# Fitting a helical minibinder to a bacterial Aha1-like domain

The surface covered by the binder joined the exposed side of a pair of strands, several loops and a helix, mixing hydrophobic side chains with charged ones. It belonged to a bacterial protein containing an Activator of Hsp90 ATPase homologue 1/2-like C-terminal domain. All structures and binding effects described here were computed, and none was measured in a laboratory.

Target sequence: MNPDLDLSFTRTVDVAPELVWKAWTTPDHLKKWFTPAPWKTIHAEVDLTPGGKFHTVMESPEGERFPNTGCYLEVVPNRKLVWTGALLPGYRPANLGADVPFVFTAIIVLEPSGSGTKYTATVMHSTADGRQKHEAMGFHTGWGKALDQLVALAKTM

The starting minibinder, 91 residues long: MRRRRRSKSESREELKAELQREREEMKRYLRELKRLGGNSPATRHLRFFVYFFLETFPAYLNDEDADLERLLEILEELVAELKRMIDEARR

Here is the predicted structure of the unmutated complex.
Amino acid sequence: MNPDLDLSFTRTVDVAPELVWKAWTTPDHLKKWFTPAPWKTIHAEVDLTPGGKFHTVMESPEGERFPNTGCYLEVVPNRKLVWTGALLPGYRPANLGADVPFVFTAIIVLEPSGSGTKYTATVMHSTADGRQKHEAMGFHTGWGKALDQLVALAKTM
Amino acid sequence: MRRRRRSKSESREELKAELQREREEMKRYLRELKRLGGNSPATRHLRFFVYFFLETFPAYLNDEDADLERLLEILEELVAELKRMIDEARR
Repeated sequence: MNPDLDLSFTRTVDVAPELVWKAWTTPDHLKKWFTPAPWKTIHAEVDLTPGGKFHTVMESPEGERFPNTGCYLEVVPNRKLVWTGALLPGYRPANLGADVPFVFTAIIVLEPSGSGTKYTATVMHSTADGRQKHEAMGFHTGWGKALDQLVALAKTM
Repeated sequence: MRRRRRSKSESREELKAELQREREEMKRYLRELKRLGGNSPATRHLRFFVYFFLETFPAYLNDEDADLERLLEILEELVAELKRMIDEARR
């Protein structure tokens, strides 16, 4: 954990790790929770293996679409998921455009906590400037709201 | 606890007011950029972060622990970047 480059939060949620995992790894579920409302995730692809594709298409309230493609780095069923925007599927370094303010690698850790989950998200940035911009844009609020949406979905599963 | 900032820096309420003014400037520049160049791929990622920033901004202002001075610095940087892109689009 490098506080100059990393953002992190931990919450205990009242859904089982297997449901949290399914919400993260099933494209039809991802589309329902992954982007904080009023934004939507209108498309998702999950090739759940190291180097496998992780692709989403976000849509703004005004209808503009923002595709993002990266790959998984570590997959431990029901316990740990690591993915990055820095690499394309098959680990090819991404050629990020000059207007990209930051890129990150995300680590999602799921620990059983009674009948629920201790959920830890850690997001690692390449520069302190990128980390600061992500935090100022509302990392804690945005990723927290997405988790709220995940929990609400999981309770209907 | 004493707000030492009143002796040399803006109060939290003054910072909130300045942040709201800068937010409105950011919205204005974003609209102007759209009129001049539409949704060019060259500005897509900056526009993404500005849009998402605008959506989450009110919650950050209501967080008593938020570093409003740092938020203002970032907001001013984004406004300057948008202005630069508008100037380029007008050439």

The binder's second helix lay across target W39, F66, the D99–F102 loop and M137, while its third helix met the target helix around Q132–A136. Each variant was built on the working design, the best so far, and compared with it. Replacements always refer to binder residues.

## R47→V + I74→V

Binder R47 formed a salt bridge with target E64, and I74 rested against target Q132, K133 and A136. With both changed to valine, predicted affinity fell sharply, and no reliable bound arrangement emerged. Losing a charge pair and shortening a hydrophobic contact could each have contributed.

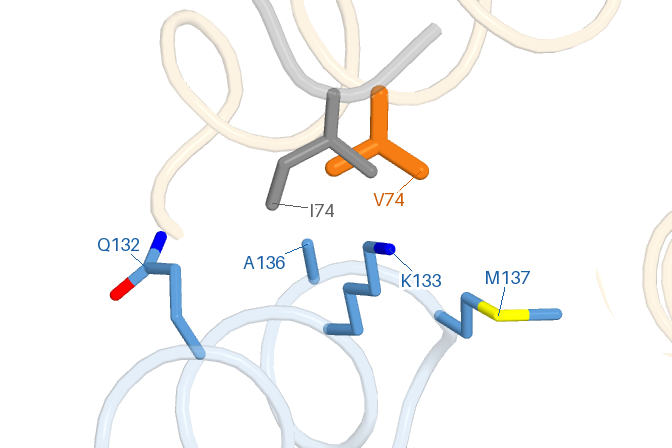
I74→V beside target Q132, K133 and A136, with the old side chain gray, the new one orange and target residues blue. Throughout, dashed lines are the polar contacts of just the one model drawn; the text goes by what most predictions agree on, which may be fewer bonds.

## H45→R

Binder H45 lay against target D99 and V100 and hydrogen-bonded to D99, including its backbone. Arginine here was predicted to be detrimental to binding. It kept the V100 contact and reached target N68 with a hydrogen bond, but lost D99. Despite its complementary charge, the longer side chain apparently fitted this loop less well.

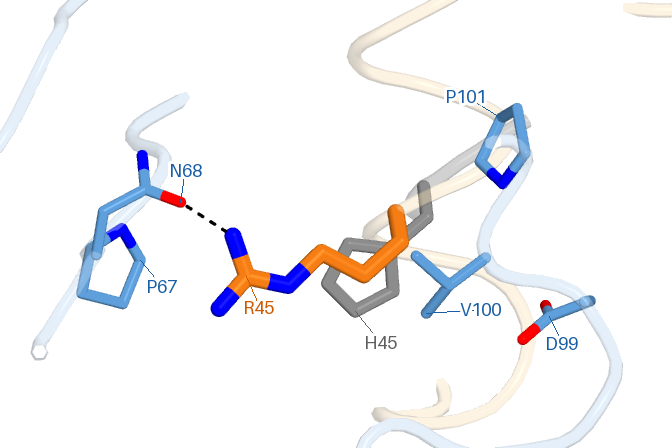
H45→R near target N68, D99 and V100.

## H45→R + R70→Y

Binder H45 held the target's D99 loop, while R70 touched and hydrogen-bonded to target Q132. According to the model, the pair of replacements probably impaired recognition. The binder's placement became uncertain. Arginine at 45 had already been unfavorable alone, so the tyrosine's share was unclear.

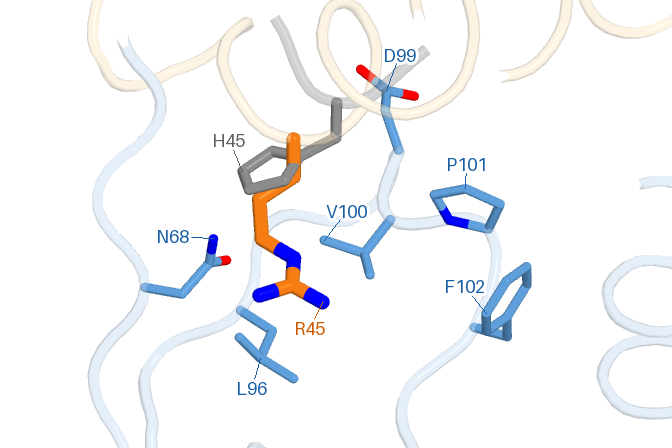
H45→R beside target D99, V100, P101 and F102.

## A42→T + F48→N + R70→I

Binder A42 grazed target D99, F48 nestled among target W39, M58 and F66, and R70 bonded to target Q132. The predicted effect was strongly affinity-reducing, with no dependable model of the complex. A small polar asparagine would cover that hydrophobic cluster poorly, although the other replacements may also have mattered.

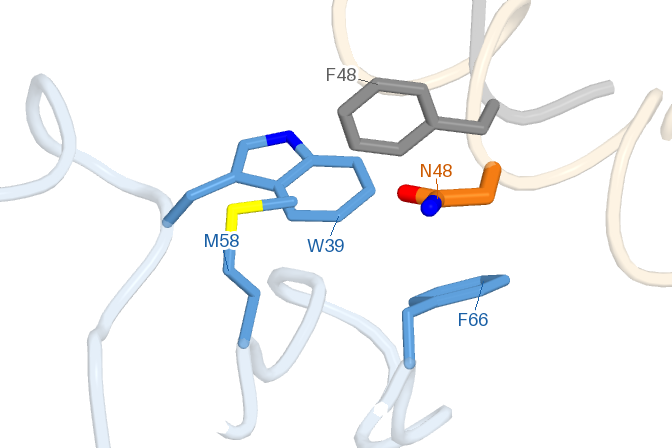
F48→N at target W39, M58 and F66.

## F48→I + E55→R + L71→E

Besides F48 in its hydrophobic cluster, this variant changed binder E55, at the fringe of target P38, W39 and P61, and L71, against target A136. Modelled binding became much worse, and the binder found no convincing position. Isoleucine lacks phenylalanine's broad ring, and glutamate put charge at a nonpolar contact; either could have hurt, as could the charge reversal at 55.

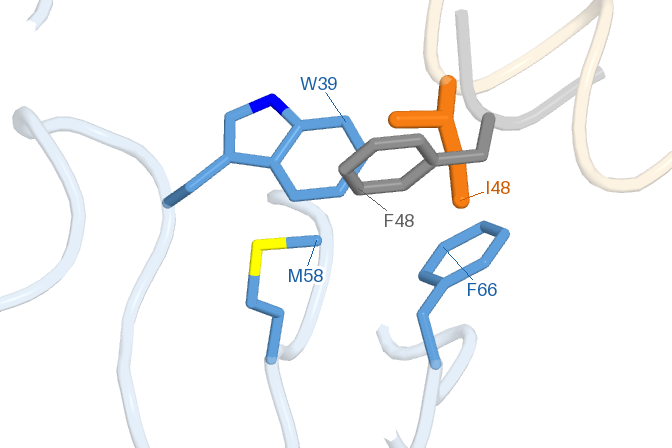
F48→I at target W39, M58 and F66.

## R5→E + T43→A + I74→V

Binder R5 had no lasting target contact, T43 brushed target D99, and I74 met target Q132, K133 and A136. With these replacements, predicted affinity declined. Neither E5 nor A43 engaged the target steadily, and V74 reached only A136. Binder A42 and Y51 gained contacts, but R44 left target F66 and H45 lost its bonds to D99. Thinner coverage of the target helix was one possible cause.

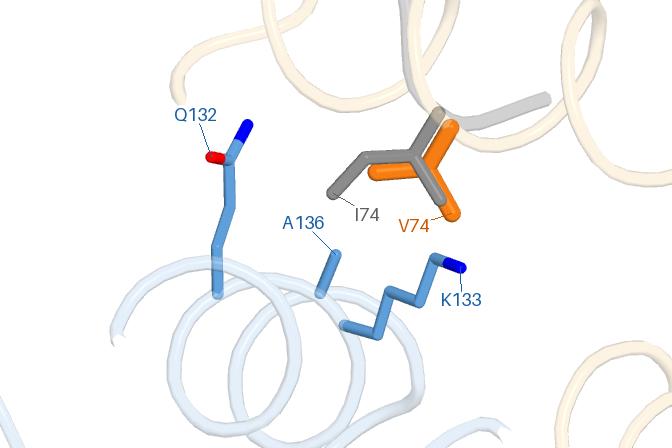
I74→V facing target Q132, K133 and A136.

## F49→K + Y51→W + E55→R

Binder F49 sat against target P101, F102 and M137, Y51 against W39 and F66, and E55 at the edge of W39. The combination was predicted to be highly detrimental and gave no trustworthy bound structure. Burying lysine's charge among nonpolar groups was a plausible penalty, inseparable here from the bulkier tryptophan and the charge reversal.

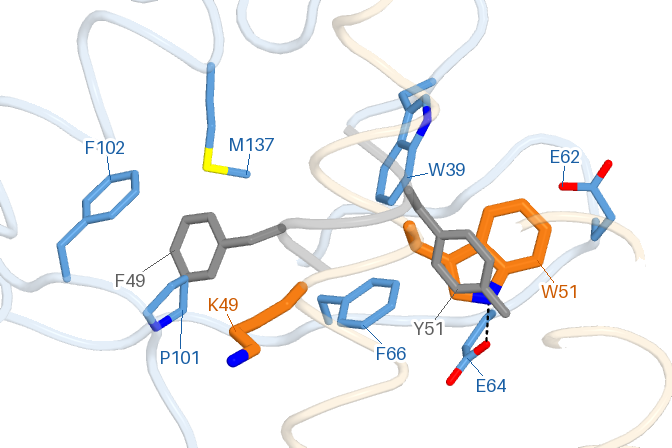
Y51→W and F49→K among target W39, F66, P101, F102 and M137.

## P41→I + F49→L + I74→A

Binder P41 lightly touched target D99, F49 occupied the P101/F102/M137 patch, and I74 covered part of the target helix. The model suggested severely impaired recognition and could not place the binder reliably. Alanine removed most of the side chain at 74, but with simultaneous changes this was no verdict on leucine at 49.

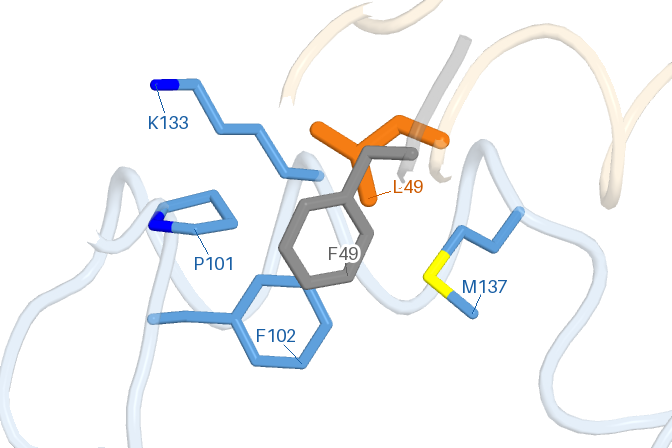
F49→L near target P101, F102 and M137.

## R44→N + L46→I

Binder R44 leaned on target F66 and made a backbone hydrogen bond with D99, which L46 only skimmed. The pair was computed to be affinity-reducing. N44 merely grazed target R65–P67, while I46 met P101. Binder K34 and Y51 gained contacts with target E64, and E55 with W39, but H45 lost its hold on D99. Asparagine may have been too short to replace arginine's long contact surface.

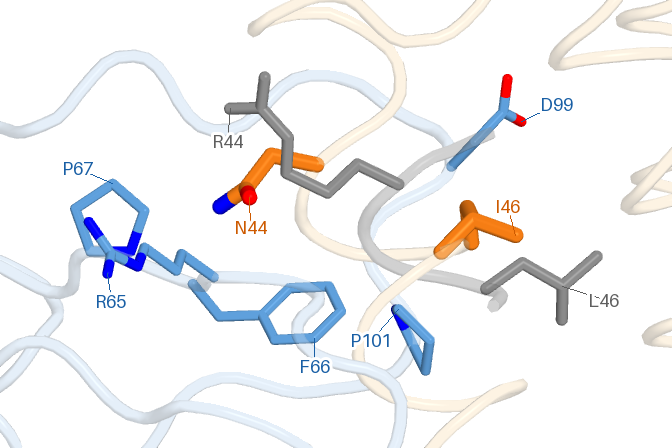
R44→N and L46→I near target R65, F66, P67, D99 and P101.

## F49→V

This variant changed only binder F49, the ring against target P101, F102 and M137. Predicted binding got better. Valine kept all those partners, and its neighbors resettled: binder A42 met target D99 and V100, while H45 left D99 and gained P101. A smaller hydrophobic group probably let the helix sit more comfortably against the loop. H45's bonds to D99 were therefore not essential in the model. The variant became the working design.

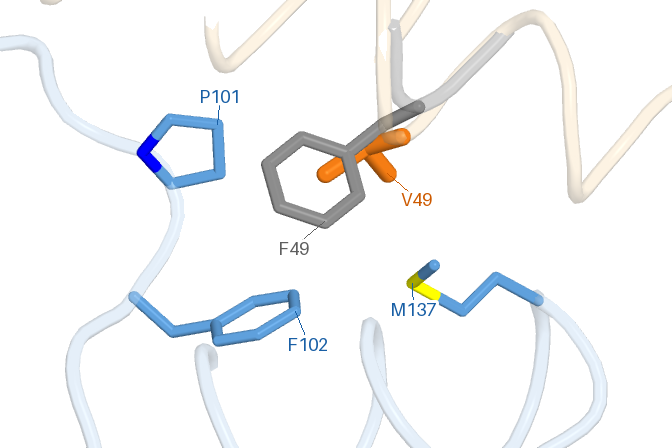
F49→V against target P101, F102 and M137.

## H45→R with V49 present

Binder H45 now lay along target V100, P101 and F102 and hydrogen-bonded to the F102 backbone. When it became arginine, predicted affinity dropped steeply, leaving no credible bound arrangement. The compact ring seemed to combine close packing and hydrogen bonding in a way that a long, flexible side chain could not.

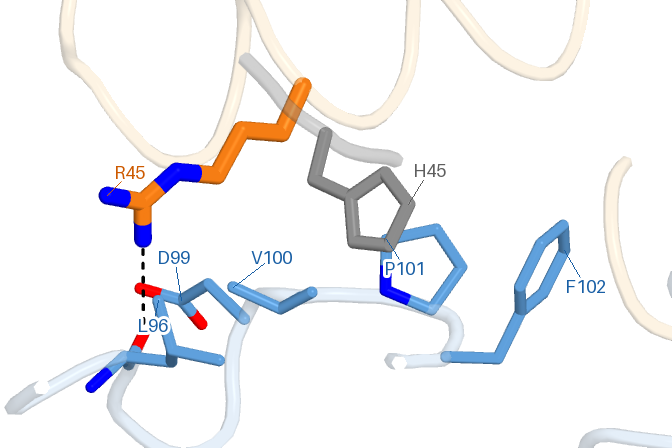
H45→R alongside target V100, P101 and F102.

## F52→M + F53→L + M85→H

Binder F52 contacted target W39 and M137, F53 contacted A136 and M137, and M85 just reached D99. Together the replacements were predicted to benefit binding. M52 and L53 retained the same partners, and H85 settled against D99. Slimmer hydrophobic groups may have fitted better around M137, though no single change could be credited. All three entered the working design.

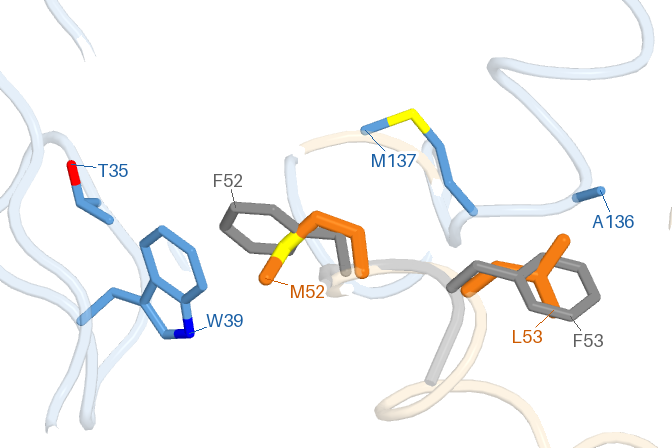
F52→M and F53→L around target W39, A136 and M137.

## P41→V + R70→Q

By now binder P41 only brushed target L96, and R70 only brushed target Q132. In the model, this pair probably left recognition about as it was. V41 made firmer contact with L96, while Q70 stayed marginal. The added hydrophobic contact brought no evident net gain, and neither replacement was kept.

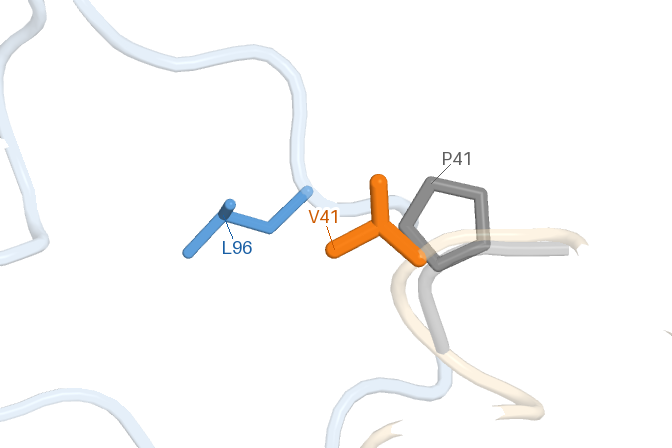
P41→V next to target L96.

## P41→V + Y51→I

Binder P41 bordered target L96, while Y51 touched target W39, E64 and F66 and hydrogen-bonded to E64. The predicted effect was affinity-enhancing. V41 again met L96, I51 kept only W39, and binder R70 moved against target Q132. Because V41 had brought no gain alongside Q70, isoleucine was the likelier contributor, although it was never tested alone. Its reduced contacts did not explain the improvement. Both replacements joined the working design.

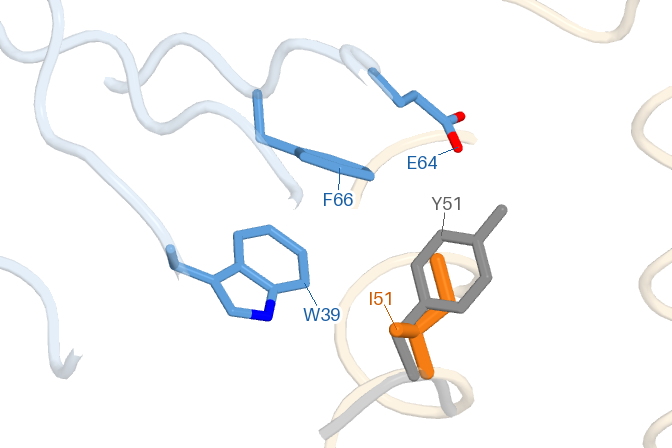
Y51→I near target W39, E64 and F66.

## R84→L

Binder R84 formed a salt bridge with target D99. With leucine in its place, predicted binding stayed about where it was. L84 made no lasting target contact, but binder H85 gained a hydrogen bond to D99, perhaps compensating. The working design retained arginine.

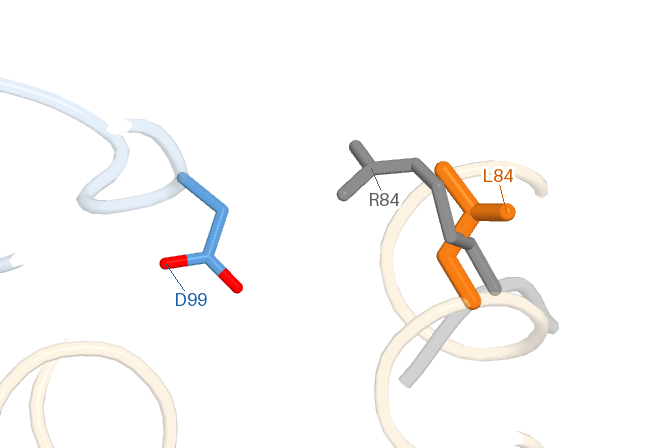
R84→L near target D99.

## E55→P

Binder E55 lay against target W39 and hydrogen-bonded to it. With proline here, predicted affinity fell steeply. P55 touched target T35 and W39, but the whole binder shifted. Its V50 gained target W39 and F66 and H45 regained D99, while V41 and A42 lost their loop contacts. Proline could not make glutamate's hydrogen bond and, lacking a backbone NH, probably also disturbed the helix.

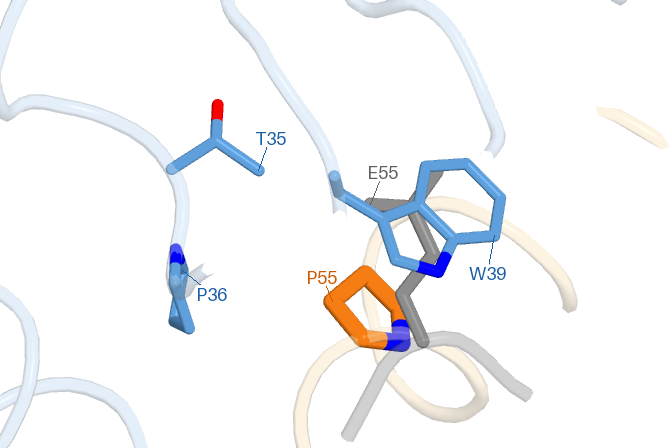
E55→P near target T35, P36 and W39, with the old binder laid onto the new pose.

## R44→W + R84→K

Binder R44 stretched across target F66 and P67, and R84 paired with target D99. These replacements were predicted to be detrimental. K84 preserved the salt bridge, whereas W44 touched only F66. Since position 84 had tolerated even leucine, the rigid tryptophan was the likelier cause.

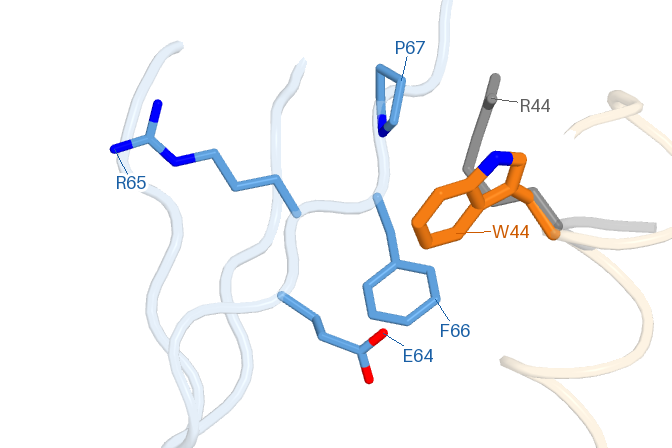
R44→W beside target R65, F66 and P67.

## The final design

The best design carried P41→V + F49→V + Y51→I + F52→M + F53→L + H85 in place of M85. It was predicted to bind far better than the starting design, with a confidently modelled interface.

Final sequence: MRRRRRSKSESREELKAELQREREEMKRYLRELKRLGGNSVATRHLRFVVIMLLETFPAYLNDEDADLERLLEILEELVAELKRHIDEARR

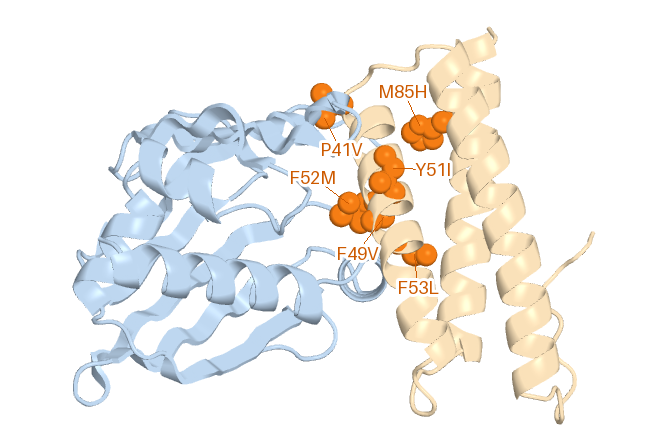
The whole final complex, with the target pale blue, the binder pale orange and side chains that differ from the start shown as orange spheres.

## What this target wants from a binder

The predictions favored a hydrophobic face on the binder's second helix, with carefully sized side chains. Phenylalanine remained at 48, against target W39, M58, F66 and M137, although alternatives were tried only in combinations. Around it, smaller nonpolar residues were favored: valine at 49, shown on its own, and isoleucine at 51, methionine at 52 and leucine at 53 as parts of larger changes.

The predictions also favored histidine at binder position 45 along the target's V100–F102 loop, arginine at 44 across F66 and P67, and glutamate at 55 beside W39. Less certainly, they supported keeping binder R47 paired with target E64 and I74 against the target helix. The salt bridge from binder position 84 appeared dispensable.

The clearest things to avoid were arginine at 45 and proline at 55. Combinations that put polar or charged groups at 48 or 49, or shortened 74, also fared poorly in the model.